Target, a bacterial sulfurtransferase: MATEVIAGHEISVDDEGFMTDPSEWSEELAQELAKEIHIDALTEDHWKAIRFLREDYAETGETATIRRVSMQTGLTTKQLYRLFPKKPAKKMAYISGLPKPTGCV

Starting minibinder, 84 residues: NSNLMSKKELRKKMRKVVKKYRKKMSKKDVKKLFKIVDGMADAEKEDSVYPILVIVDESPYPEKAKDELNELAEQLLAVLEAEQ

Here is the predicted structure of the unmutated complex.
């Protein structure tokens, strides 16, 4: 378990830099986490995905899959790849302050 | 777009990625990933590629294999866009 400082926010992270304490997350922090992975601005569509992930995690205890995000928000898989290029599941979890999705589904 | 590889070249490179990482995967997963790569290379439009990339992203393949396939998929998407 480690601590990092991102834009003046001290947060608990794992070995890959994912937040380990979801209560330390805020929408302000999310914008800084996005900049860390080269997403300069979070649009309304970005926020739709992020807020869904946070709400869903509070209910299920798991980070939602891309398919579930797409089905529940109405954002297509193409849109999600445009909003979160290359690795949308990983990037969405990172910005949302949620556990890294497992590669074993 | 004179800098674009052909779809045949992209298929070959994607299959090389699968071969490169085969020892870090089960035989079953290697077979699945070859089929995925071939299906991606056969896509006629961008919209057919994105669902396949989601499957790869959510599957338990080695992260470096996923990274390399994503880079090649971006080139495939550029080829398909140019064919529109």

The target site combines helical residues (Ile66, Arg67, Thr77, Lys78, Tyr81, Pro88 to Lys90) with loop residues (Thr65, Phe84 to Lys87, Gly103 to Val105). It offers several positive charges, some nonpolar surface and exposed backbone. In the starting binder, helix 3 lies against the target's Ile66, Thr77, Lys78 and Tyr81, while helix 4 faces its Lys86 and Lys87.

All structures and outcomes here are computed, and none has been confirmed by experiment. Each variant is made from, and compared with, the best design so far, which I call the template.

In this binder, D67S is predicted to reduce binding. Asp67 on binder helix 4 forms a salt bridge with the target's Lys87, and with serine there the binder can no longer be placed reliably. Serine is shorter and uncharged, so losing that charge pair is the likely cause. Asp67 stays.

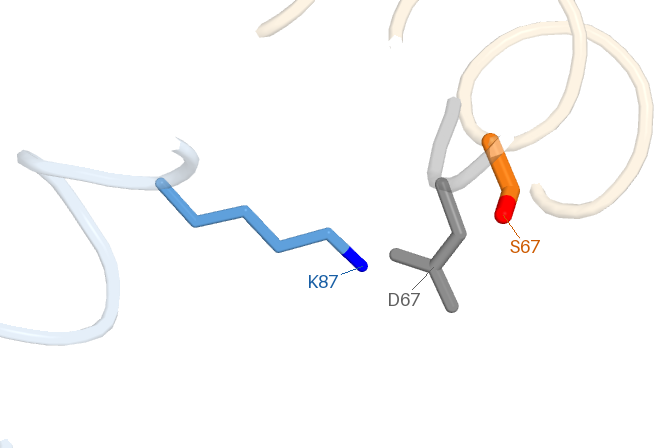
D67S beside target Lys87, with the old side chain in gray, the new one in orange and the target in blue. Here and below, any dashes link polar atoms that lie close in one sampled model; only those that persist from model to model count as bonds in the text.

Under L53I, the modelled interface becomes neither stronger nor weaker. Leu53 on binder helix 3 rests against the target's Tyr81 and hydrogen-bonds to it through its own backbone. Isoleucine keeps the packing but loses the bond, while binder Asn70 picks up a hydrogen bond to Tyr81, which may compensate. The template keeps leucine.

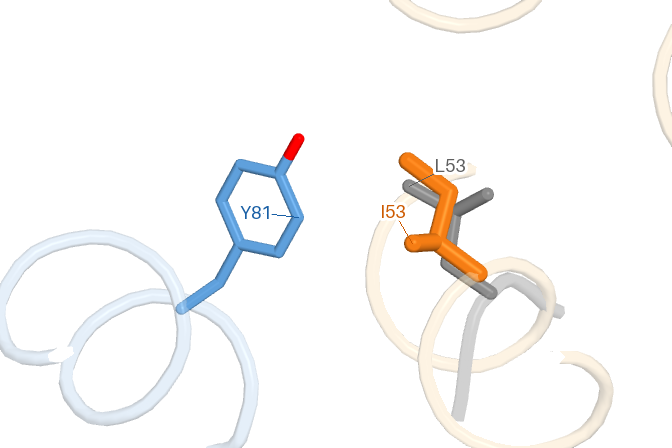
L53I next to target Tyr81.

With N70E, predicted affinity holds steady. Asn70 on binder helix 4 hydrogen-bonds to the backbone of target Lys86. The longer glutamate lies against both Lys86 and Lys87 and bonds to the backbone of Lys87 instead. This looks like trading one grip on the loop for another, and the swap is not kept.

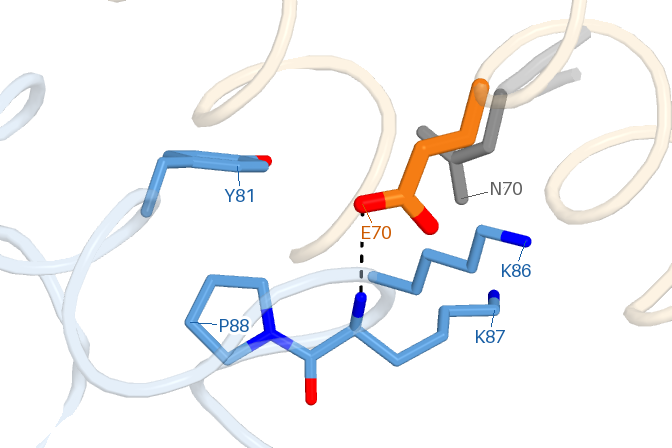
N70E with target Tyr81, Lys86, Lys87 and Pro88.

The K13E variant is expected to perform on par with the template. Position 13 is on binder helix 1, where neither lysine nor glutamate makes lasting contact with the target. The charge reversal is probably too distant to matter, and Lys13 remains.

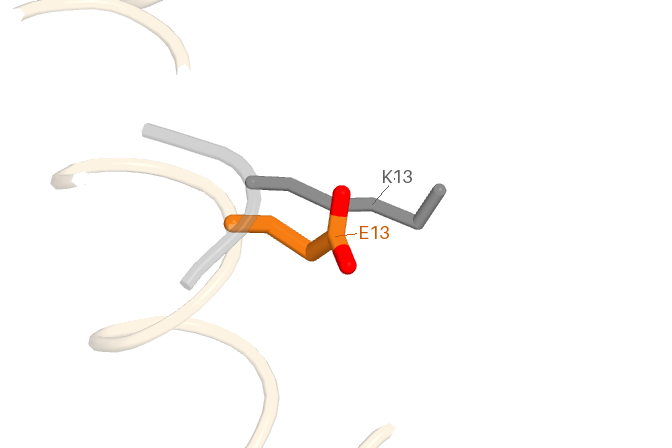
K13E, with no target residue near enough to draw.

The predicted consequence of S59N is weakened binding. Ser59 sits in the binder loop between helices 3 and 4 and only grazes target Gly103. With asparagine, the binding mode becomes uncertain. So faint a contact does not explain the loss, though the loop's shape may depend on serine. The swap is dropped.

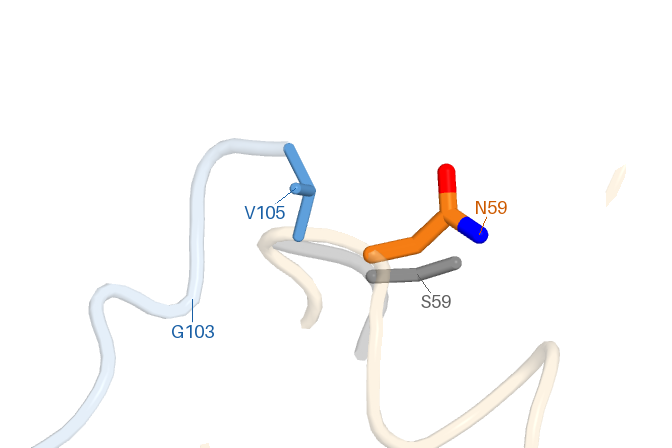
S59N laid onto the template's pose, near target Gly103 and Val105.

E63W reduces computed binding. Glu63 on binder helix 4 just brushes the target's Lys87 and Lys90, and the tryptophan variant has no dependable placement. An acid can attract nearby lysines without close contact, so I suspect the lost charge, the bulky ring or both. The template is unchanged.

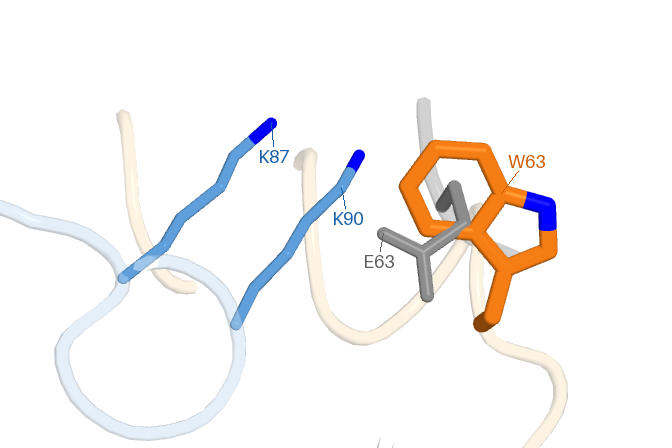
E63W beside target Lys87 and Lys90.

Under E58S+P60R+K66T+D67E, the interface is expected to become weaker. In the template, binder Glu58 sits against target Thr65 and Ile66 and bonds to the Ile66 backbone. Binder Pro60 and Lys66 skim target Gly103, and Asp67 pairs with target Lys87. The variant's docking is too uncertain to read new contacts from. Serine may be too short at 58, and arginine may be unwelcome near a basic surface, but no single swap can be blamed. None is kept.

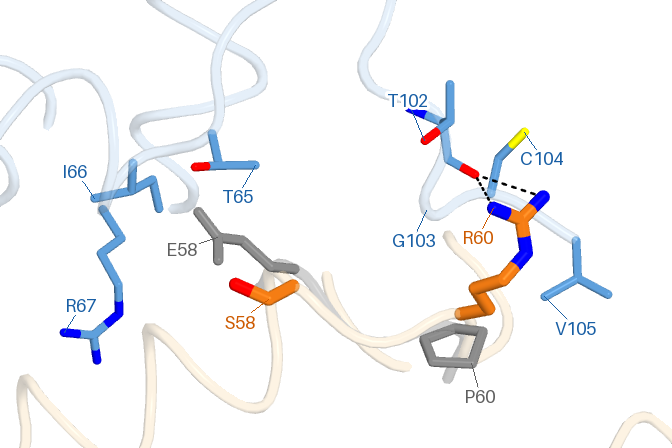
E58S and P60R with target Thr65 to Arg67 and Thr102 to Val105.

Under E74Y, predicted affinity goes up sharply. Glu74 on binder helix 4 merely leans on target Lys86. Tyrosine keeps that contact and adds a hydrogen bond to the Lys86 backbone. A ring can cover the nonpolar stem of a lysine while its hydroxyl reaches the main chain, which plausibly explains why it beats an opposite charge here. Nearby, target Tyr81 switches its hydrogen bond from binder Leu53 to Asp57. This variant becomes the template.

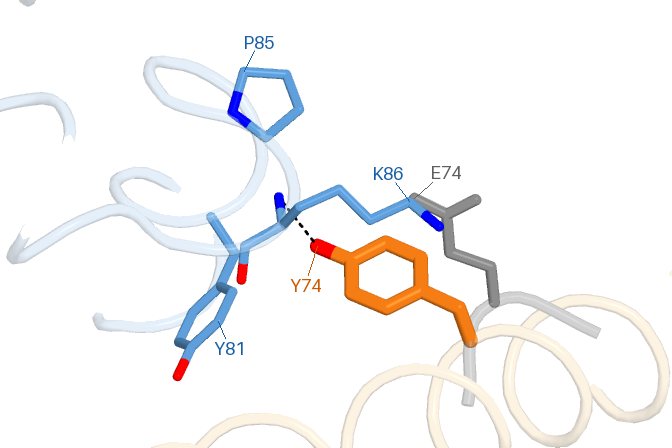
E74Y with target Tyr81, Pro85 and Lys86.

The Y74M variant is predicted to perform worse than the new template. Methionine makes packing contacts with target Tyr81 and Lys86, but the hydrogen bond to the Lys86 backbone is gone. That suggests a flexible, greasy side chain cannot replace the ring and hydroxyl, so Tyr74 stays.

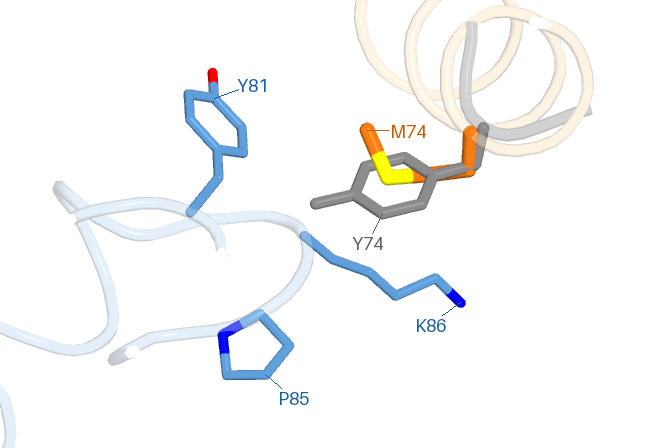
Y74M with target Tyr81, Pro85 and Lys86.

The computed consequence of P51E+E58D+A65L is strengthened binding. On binder helix 3, Pro51 hardly reaches target Thr77, whereas Glu51 forms a salt bridge with target Arg67. Binder Asp58 gives up the Arg67 salt bridge that Glu58 makes in this template, but still packs against target Thr65 and Ile66 and bonds to the backbone of Ile66 and Arg67. Binder position 65, on helix 4, stays off the target. Replacing a helical proline may also steady the helix, though the credit cannot be divided. All three swaps carry forward.

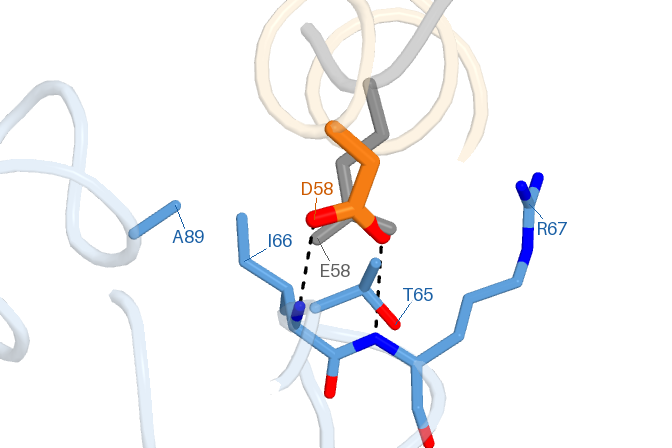
E58D among target Thr65, Ile66, Arg67 and Ala89.

In this binder, V54A does not appreciably alter predicted binding. Val54 on helix 3 contacts the target's Arg67, Thr77 and Tyr81. Alanine touches target Ile66 instead and keeps the hydrogen bond from its backbone to Tyr81. Binder Tyr50 gains contact with Thr77, while Glu51 loses its bridge to Arg67. The changes seem to cancel, and the template stands.

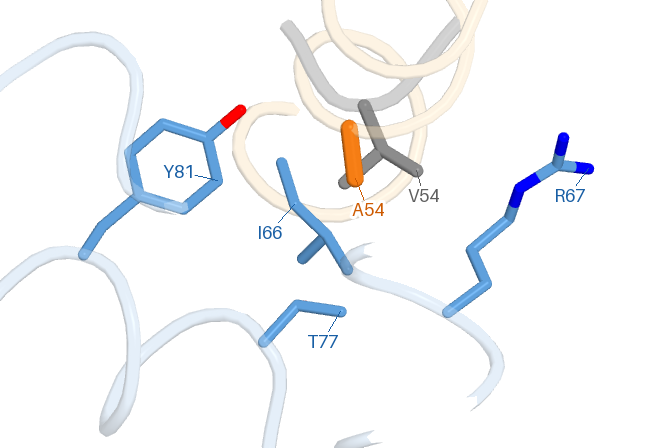
V54A with target Ile66, Arg67, Thr77 and Tyr81.

Under R11K+V54A+E71D+E81K, the modelled interface becomes stronger. Binder Ala54 now nestles against target Ile66 and Thr77, and its neighbour Ile55 meets target Arg67. On binder helix 4, Asp71 loses the salt bridge Glu71 makes with target Lys86, and Lys81 loses a glancing contact with target Arg82. Binder position 11 on helix 1 remains out of contact. V54A alone is neutral, so the gain presumably needs at least one of the other swaps, but the contacts do not show why. This is the new template.

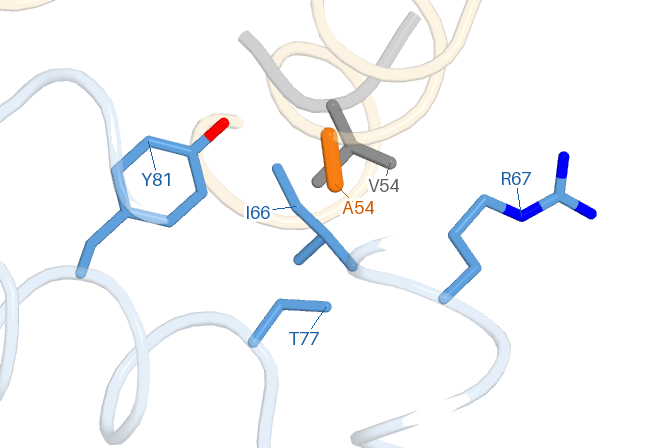
V54A in the combined variant, with target Ile66, Arg67, Thr77 and Tyr81.

With S59G, predicted affinity goes down steeply. Serine and glycine both only skim target Gly103, and the differences appear elsewhere. Binder Asp67 loses its salt bridge to target Lys87, and Tyr74 loses both its packing and its hydrogen bond at target Lys86. My reading is that glycine loosens the loop that positions helix 4. Since asparagine also fares poorly, serine's particular size and hydroxyl may matter. Ser59 is retained.

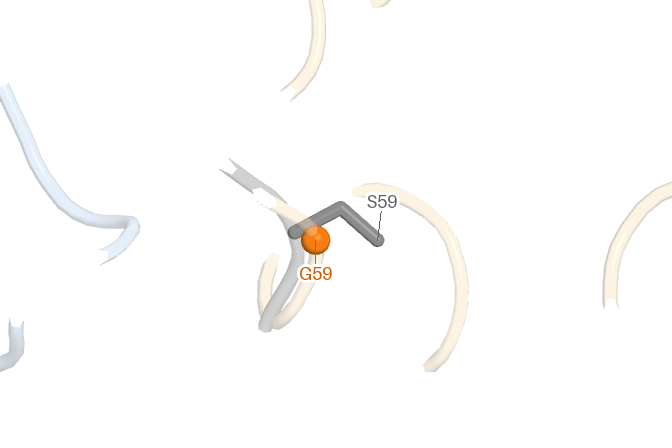
S59G, with no target residue near enough to draw.

The I55L variant is computed to perform about as well as the template. Both side chains reach from binder helix 3 to lie against target Arg67, and no other contact shifts. The spot apparently accepts either branching pattern, and Ile55 stays.

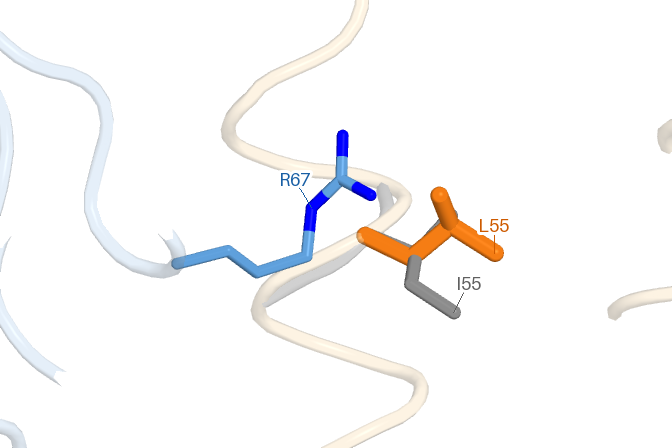
I55L beside target Arg67.

The expected consequence of A54T+D57E+E63M+N70E is greatly weakened binding. Locally, much looks attractive. Binder Glu57 keeps the hydrogen bond to target Tyr81 and reaches the backbone of Ala89 and Lys90, Met63 meets target Val105, and Glu70 pairs with target Lys87. However, binder Thr54 loses the backbone bond to Tyr81, Ile55 leaves target Arg67, and Asp67 loses its bridge to Lys87. The new glutamates may displace a better arrangement around that lysine, although no swap is isolated here. More contacts need not mean a better interface, and the set is discarded.

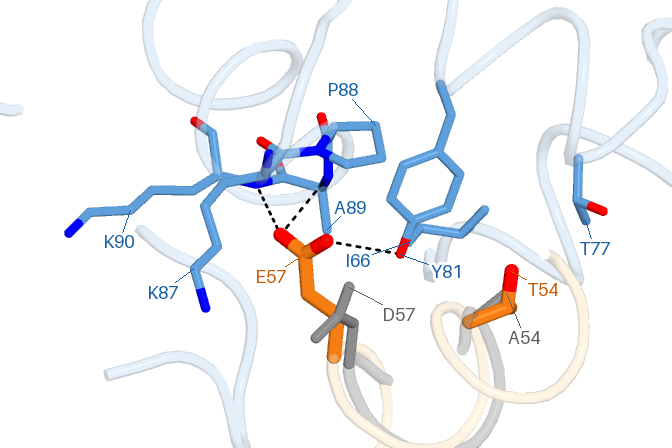
D57E and A54T with target Ile66, Thr77, Tyr81 and Lys87 to Lys90.

D47I+Y50A+E51R+L53K is predicted to reduce binding severely. All four swaps are on binder helix 3. In the template, Asp47 pairs with target Lys78, Tyr50 covers target Thr77, Lys78 and Tyr81, Glu51 grazes Thr77, and Leu53 holds Tyr81. The variant yields no trustworthy docked structure. Removing acids and packing surface while adding positive charge beside a basic site is a plausible collective cause. The template stays as it is.

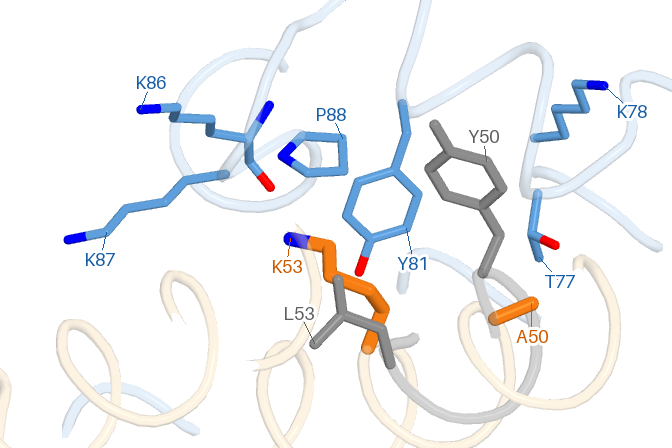
Y50A and L53K laid onto the template's pose, with target Thr77, Lys78, Tyr81 and Lys86 to Pro88.

Under Y50T, the predicted interface becomes stronger. Threonine on binder helix 3 touches the same target residues as tyrosine (Thr77, Lys78 and Tyr81) and adds hydrogen bonds to Thr77 and the Lys78 backbone. Binder Glu46 and Asp47 also settle against Lys78, and Glu51 against Thr77, although Ala54 lets go of Thr77. The smaller side chain probably lets this end of the helix sit closer. The swap is kept.

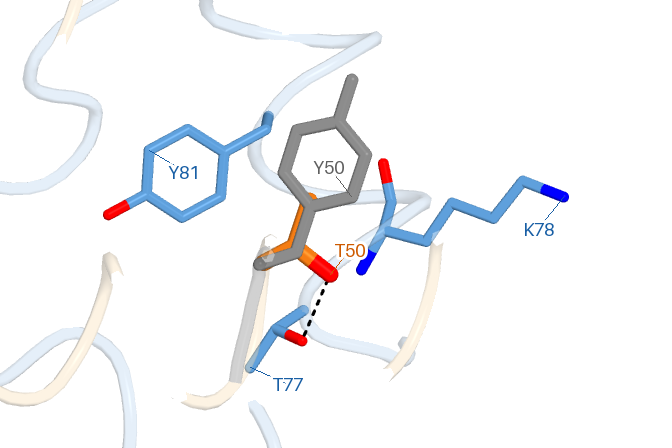
Y50T with target Thr77, Lys78 and Tyr81.

That variant is the best overall. It carries R11K+Y50T+P51E+V54A+E58D+A65L+E71D+E74Y+E81K, has a confidently modelled interface, and is predicted to bind far better than the starting design.

Final sequence: NSNLMSKKELKKKMRKVVKKYRKKMSKKDVKKLFKIVDGMADAEKEDSVTEILAIVDDSPYPEKLKDELNDLAYQLLAVLKAEQ

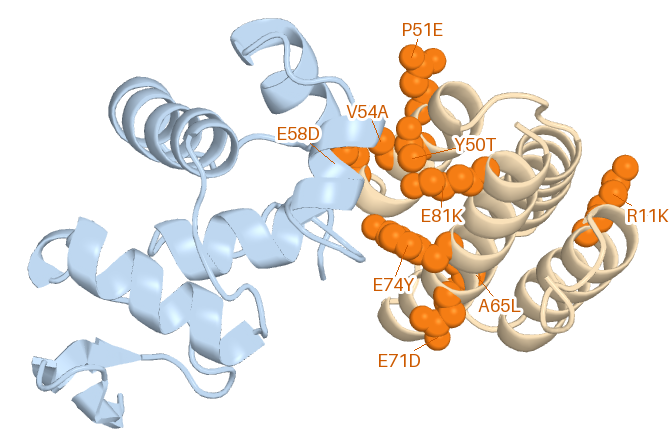
The whole final complex, with the target in pale blue, the binder in pale orange and the side chains that differ from the start as orange spheres.

For this target, the predictions favor two helices that combine acidic side chains with close packing and hydrogen bonds to exposed backbone. The clearest preferences are tyrosine at binder position 74, which ends up bonded to the backbone of target Tyr81 and Lys86, and a compact, hydroxyl-bearing threonine at 50, against target Thr77 and Lys78.

In the middle of the interface, the models accept modest aliphatic side chains: leucine or isoleucine at binder positions 53 and 55, against target Tyr81 and Arg67 respectively, and alanine or valine at 54. Binder Asp57 adds a hydrogen bond to Tyr81. Around these, acids meet the target's bases. In the final model, binder Glu46 pairs with target Lys78, Asp58 with Arg67, Asp71 with Lys86, and both Glu63 and Asp67 with Lys87. Single swaps support keeping the last two acids.

The predictions argue against glutamate or methionine at binder position 74, serine at 67 and tryptophan at 63. On the less direct evidence of combined swaps, they also discourage adding positive charge to the contact face of helix 3 or crowding target Lys87 with longer side chains. They favor leaving binder Ser59 alone, since both replacements lower predicted binding even though it hardly meets the target.